Q: The target is the sulfur reduction protein DsrE from the Asgard group, possibly one domain of it: MTKIAVVIKSEPYSDESVYTGLKFVKSALSEGHNVEVFLVQGGVFCALSKQNPKDMPNLYSLLEQLISDGARIVCCGTCVSSRGIDTTMIHPNVEIGSMQIFVEMIASSNSSITF

The starting minibinder is: SSAAERRALLKELVRLSRNPASDPARLFRVMRRLFELAARDDSIAARNMANRVANLLRERRFRERARQSPEAARELRKIERLARRRPGIDFSVS

Modelled complex:
């Protein structure tokens, strides 16, 4: 059993980086790997409620599906607060974490990748 | 359904995890119940959820929290027993 840490730092909808990262997570889960995702910088917006993109896949809905499929999602608390995001606006099954949790997540993984 | 119950327990787990002053006994009861429900189900999603709980229990901060309460420690031991019955889950926390 392999544990993969996925870091998402890209802003959702600015290009396909976040979408590609979430598809990677979906494929890894379907292969039976454990996946933990850390959202940093602009990546924290992926977990923000009330997204309604017109011409792109809804990344919040995909994130919800991945959580239901067993992914652990943690967002950087300081990144959230520095962007003026109230934690009630963050998906209820997304953890609010710290650099300490981020380090532990990476250090305990078999592999890590950043999008 | 089992998936709906797992989602509700996961929400509670995250809520308790967001509060470092939360009751360790309650946290571990929720983790035990989530693991128990996930272990009963053969779906990929349930296996992934069981492995997610097992991975959290290997983290030092969760091991430290189990030591804060005899009840939390008992719940952890229940999870360990359940994990021995399910192939492919690595539960080594020592």
């Amino acid at each position: 059993m392999t544990k993969i840490a996925v870091v998402i730092k890209s802003e959702p909808y600015s290009d396909e980086s976040v979408y590609t990262g979430l598809k990677f997570v979906k494929s890894a889960l379907s292969e039976g790997h454990n996946v933990e995702v850390f959202l940093v910088q602009g990546g924290v917006f992926c977990a923000l409620s009330k997204q309604n993109p017109k011409d792109m896949p809804n990344l919040y809905s995909l994130l919800e599906q991945l959580i239901s499929d067993g992914a652990r999602i943690v967002c950087c608390g300081t990144c959230v607060s520095s962007r003026g995001i109230d934690t009630t606006m963050i998906h209820p099954n997304v953890e609010i974490g710290s650099m300490q949790i981020f380090v532990e997540m990476i250090a305990s993984s078999n592999s890590s990748i950043t999008f | 359904s089992s998936a709906a119950e797992r989602r509700a327990l996961l929400k509670e787990l995250v809520r308790l995890s967001r509060n470092p002053a939360s009751d360790p006994a309650r946290l571990f009861r929720v983790m035990r119940r989530l693991f128990e429900l996930a272990a009963r189900d053969d779906s990929i999603a349930a296996r992934n959820m069981a492995n997610r709980v097992a991975n959290l229990l290997r983290e030092r901060r969760f091991r430290e929290r189990a030591r804060q309460s005899p009840e939390a420690a008992r719940e952890l031991r229940k999870i360990e027993r359940l994990a021995r019955r399910r192939p492919g889950i690595d539960f080594s926390v020592s």

A: Every structure and outcome here is a computed prediction, with no experimental check behind it.

Q: What do the binder swaps K11Q and N48T do together?

A: Predicted affinity decreases sharply. In the starting design, Lys11 rests against target Pro92, while Asn48 hydrogen-bonds to the backbone of target Leu29 and Asp69. The mutant has no reliable bound arrangement. Threonine may be too short to reach that backbone, but either swap could be responsible.

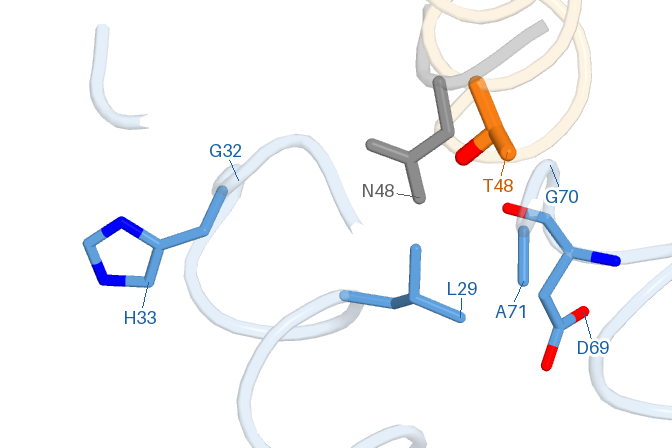
N48T is overlaid on the starting pose near target Leu29, Asp69 and Gly70, with the old side chain gray, the new one orange and target residues blue. The close-ups each come from a single predicted structure, whose polar contacts are dashed; the discussion ignores those that don't recur across predictions.

Q: And L56W, in the binder's third helix?

A: This is expected to be a weaker binder. Leu56 lies against target Arg72, and with tryptophan the binder cannot be placed with confidence. The large ring probably needs more room than this spot offers.

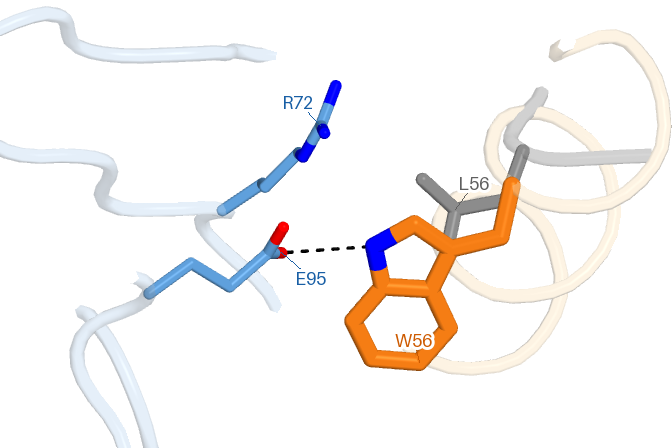
L56W is shown with target Arg72 and Glu95.

Q: What about R7E with K11R, in the first helix?

A: Predicted affinity increases, making this the incumbent, the best design so far. Arg7 grazed target Ser68 and Asn93, and Glu7 grazes only Asn93. Arg11 keeps lysine's contact with target Pro92 but loses its backbone hydrogen bond to Asn93. These contacts don't explain the gain. Glu7 and Arg11, a turn apart, might steady the helix through their opposite charges.

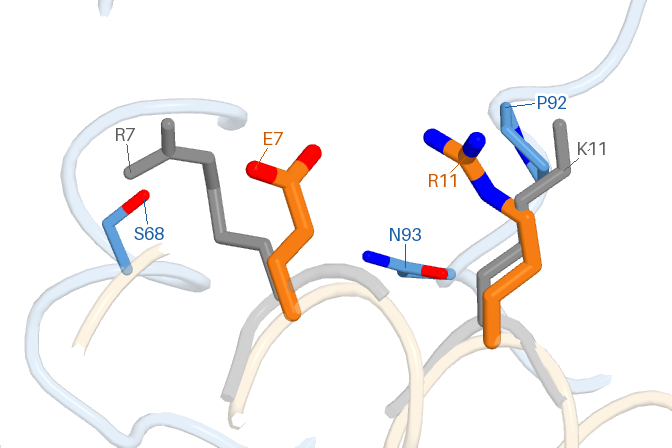
K11R and R7E are shown with target Ser68, Pro92 and Asn93.

Q: How do N51S and L56A compare with that?

A: Predicted affinity is essentially unchanged, so the incumbent stays. Ser51 hydrogen-bonds to target Asn34, which Asn51 simply leaned on, while Ala56 gives up leucine's contact with target Arg72. The effects may cancel, or both may be minor.

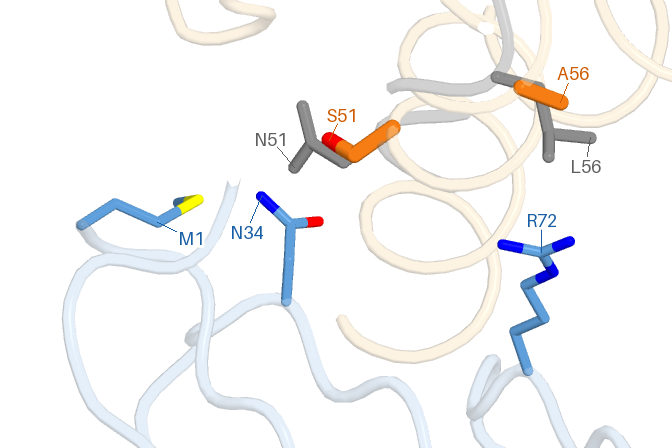
N51S and L56A appear with target Met1, Asn34 and Arg72.

Q: What happens with L10T and R11S?

A: The mutant is expected to bind more weakly. Leu10 sat against target Asn93, which threonine hardly reaches. Ser11 gains a hydrogen bond to Asn93 but leaves target Pro92. Longer side chains seem to cover this target loop better, though the two swaps cannot be separated.

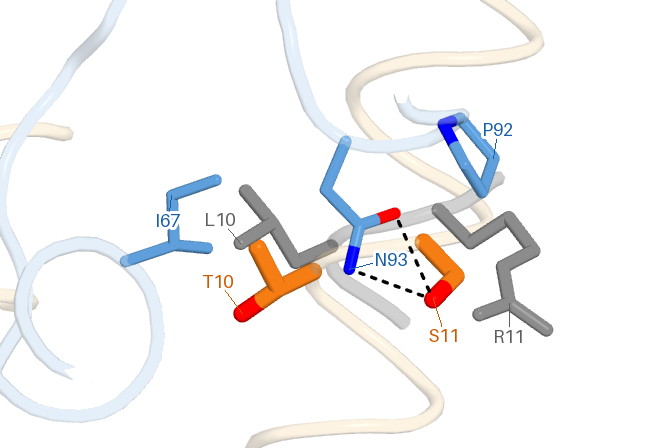
R11S and L10T are shown with target Ile67, Pro92 and Asn93.

Q: And E7D with R60K?

A: Predicted affinity decreases. Asp7 forms a hydrogen bond to target Asn93, which Glu7 only brushed, while Lys60 loses arginine's faint contact with target Glu104. Both charges are preserved, so reach may matter, as may aspartate's poorer fit in a helix.

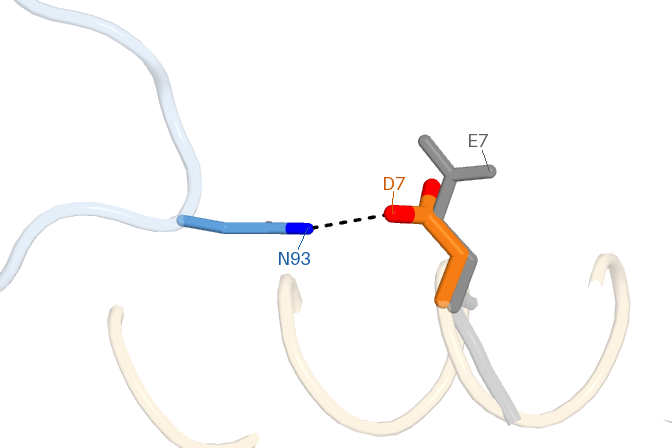
E7D is shown beside target Asn93.

Q: What does R52P do in the third helix?

A: It is expected to be a far weaker binder. Arg52 lay along target Ala71 and Arg72, hydrogen-bonded to the Ala71 backbone and formed a salt bridge with target Glu95. With proline, no dependable pose emerges. Proline can supply neither polar interaction and probably distorts the helix too.

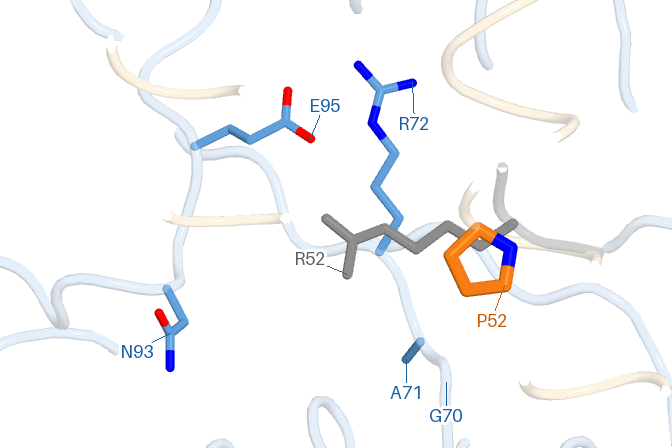
R52P is shown with target Ala71, Arg72 and Glu95.

Q: How about E7S with D90S?

A: A weaker binder is predicted. Ser7 skims target Asn93 much as glutamate did, and Ser90, in a binder loop, loses aspartate's light touch on target Met1. Binder Arg61 also leaves target Ile101. Such small changes give no clear cause.

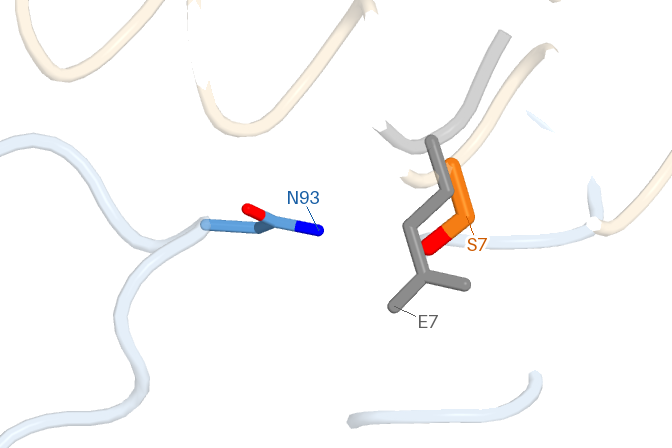
E7S appears next to target Asn93.

Q: And E7A with A45V?

A: Predicted affinity drops. Ala7 still brushes target Asn93, and Val45 meets target Asp69 as alanine did, so the contacts say little. Losing Glu7 could be the cost, as could putting a branched side chain in the third helix.

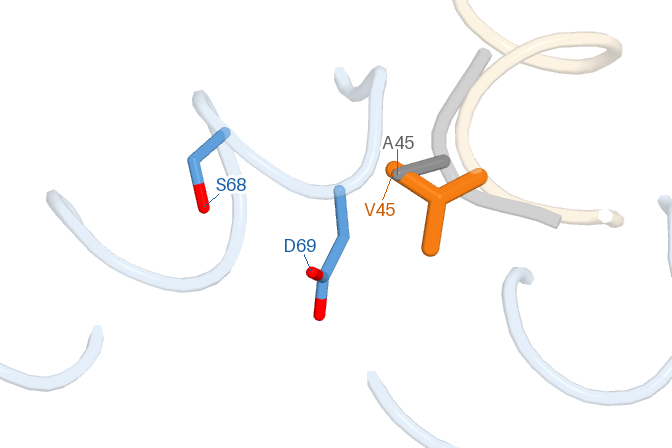
A45V is shown with target Ser68 and Asp69.

Q: What does R52Y do?

A: Predicted affinity increases, and this mutant becomes the incumbent. Tyr52 retains the contacts with target Ala71 and Arg72, though not the backbone hydrogen bond. It replaces the salt bridge to target Glu95 with packing and a hydrogen bond. The ring plausibly covers this patch well while avoiding a positive charge beside Arg72.

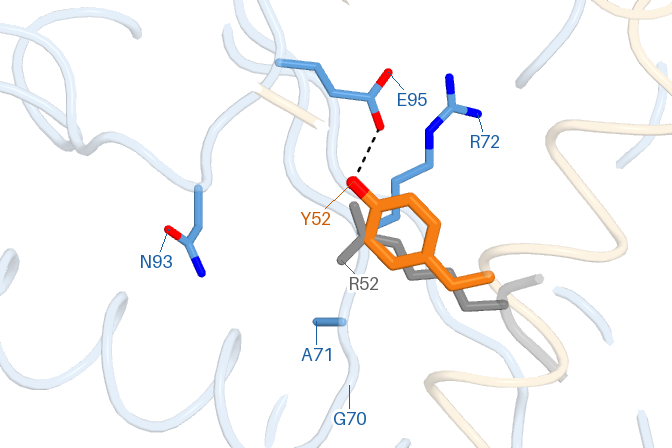
R52Y is shown with target Ala71, Arg72 and Glu95.

Q: What about R18H, in the first helix?

A: Binding is expected to weaken. Arg18 hydrogen-bonded to the backbone of target Thr87, His91 and Val94 while touching Ile96. His18 lies against target Glu95 and Ile96 and bonds to the Ile96 backbone instead. It likely lacks the length and the multiple donors that let arginine span the loop.

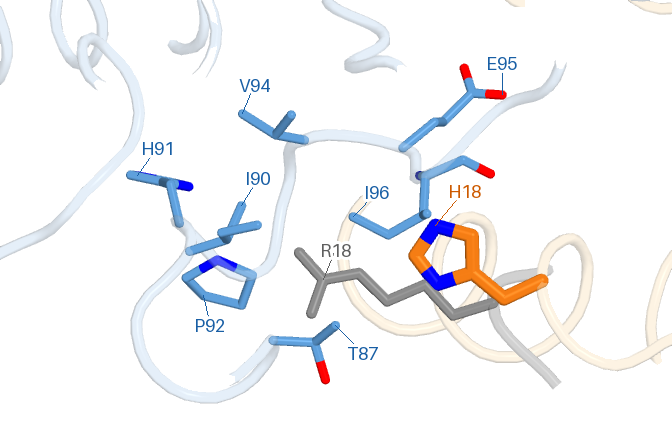
R18H is shown with target Thr87, His91, Val94, Glu95 and Ile96.

Q: And R11T with N48T?

A: Predicted affinity falls steeply. Arg11 covered target Pro92, and Asn48 touched target Gly70 and hydrogen-bonded to the Asp69 backbone. The mutant finds no convincing pose. Both mutants carrying N48T fare this way, which casts suspicion on it, but both also change position 11.

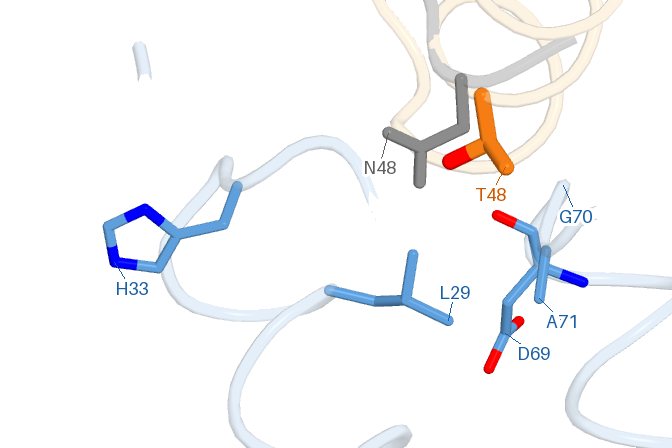
N48T is overlaid on the incumbent's pose near target Leu29, Asp69 and Gly70.

Q: How do V14I and I44Q fare?

A: The pair is expected to make a stronger binder and is carried forward. Ile14 meets target Asn93 and Glu95, as valine did. Position 44 stays peripheral, brushing target Leu29 and Asp69, and now Gly32 in place of Ser30. Isoleucine may fill its space better, or glutamine may suit an exposed edge; neither is tested alone.

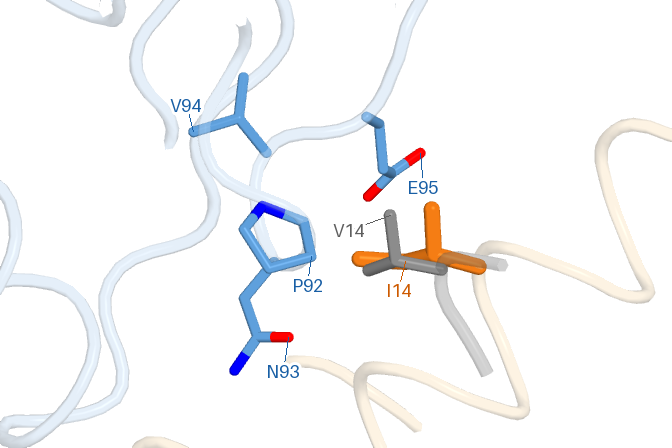
V14I is shown with target Asn93, Val94 and Glu95.

Q: What about R15A with E75A?

A: Predicted affinity holds about level, and the incumbent stands. Neither position, in the first and fifth helices, has a lasting target contact before or after, which fits the lack of effect.

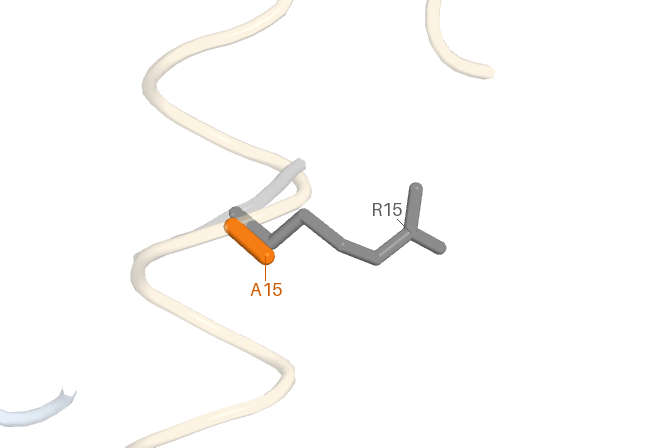
R15A is shown with no target residue close enough to draw.

Q: And A39V with A66L?

A: Predicted affinity rises, giving a new incumbent. These positions, in the second and fourth helices, make no stable target contact with either side chain. Elsewhere, binder Asn55 gains contact with target Glu36, Arg60 a backbone hydrogen bond to target Glu104, and Arg61 contact with target Ile101. The larger hydrophobic side chains may act indirectly, by adjusting how the binder's helices fit together.

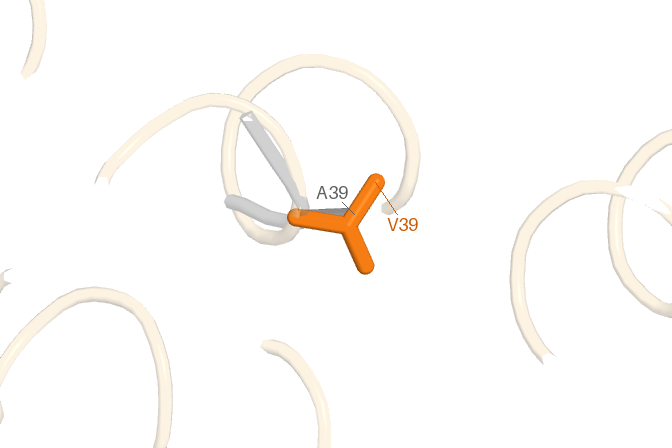
A39V is shown with no target residue within drawing range.

Q: What do I14D and R60H do?

A: A much weaker binder is expected. Ile14 lay against target Asn93 and Glu95, and Arg60 made the backbone hydrogen bond to target Glu104. The mutant cannot be positioned reliably. Aspartate would put a negative charge beside Glu95, a likely penalty, though His60 may contribute.

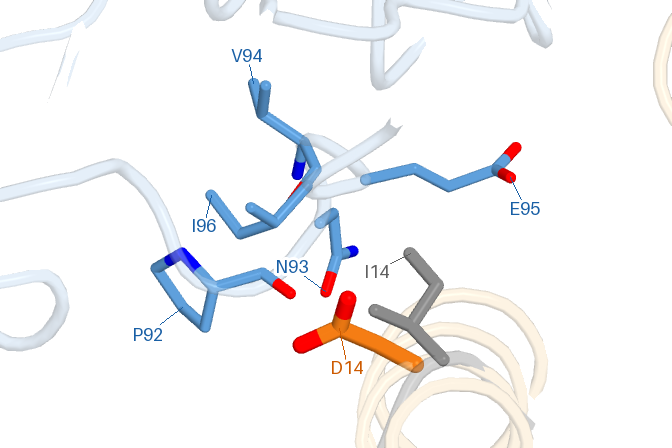
I14D is overlaid on the incumbent's pose near target Asn93, Glu95 and Ile96.

Q: Which design is best overall?

A: The one carrying R7E, K11R, V14I, A39V, I44Q, R52Y and A66L, which is expected to be a far stronger binder than the start. Its sequence is: SSAAEREALLRELIRLSRNPASDPARLFRVMRRLFELAVRDDSQAARNMANYVANLLRERRFRERLRQSPEAARELRKIERLARRRPGIDFSVS

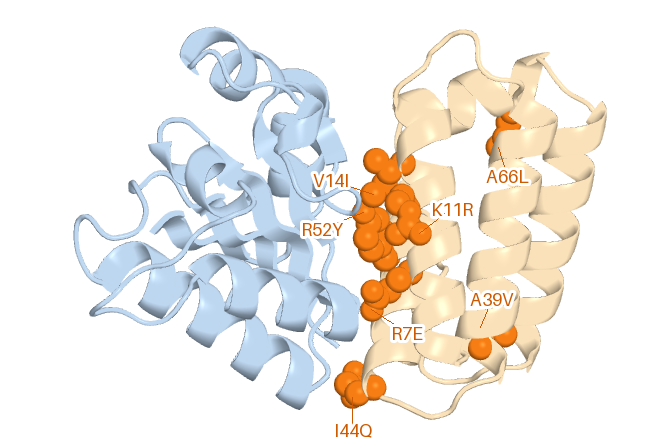
The final complex shows the target in pale blue, the binder in pale orange and the side chains that differ from the start as orange spheres.

Q: What does this target want from a binder?

A: The predictions favor a first helix that covers target Pro92 through Ile96, with hydrophobic Leu10 and Ile14 and long side chains in Arg11 and Arg18. Glu7, which hydrogen-bonds to target Ser68 in the final design, is also favored, though only on evidence from paired swaps.

In the third helix, they favor Asn48 as a donor to the target Asp69 backbone, and most clearly Tyr52, whose ring and hydroxyl engage target Ala71, Arg72 and Glu95. Binder Glu59 and Arg61 add salt bridges to target Arg72 and Glu95 respectively. Larger hydrophobic residues at binder positions 39 and 66 appear useful together, away from the interface.

The predictions disfavor proline at 52, tryptophan at 56 and histidine at 18. Less certainly, they argue against aspartate at 14, threonine at 48 and shorter side chains at 7, 10 and 11. An extra hydrogen bond to target Asn93 does not by itself signal higher predicted affinity.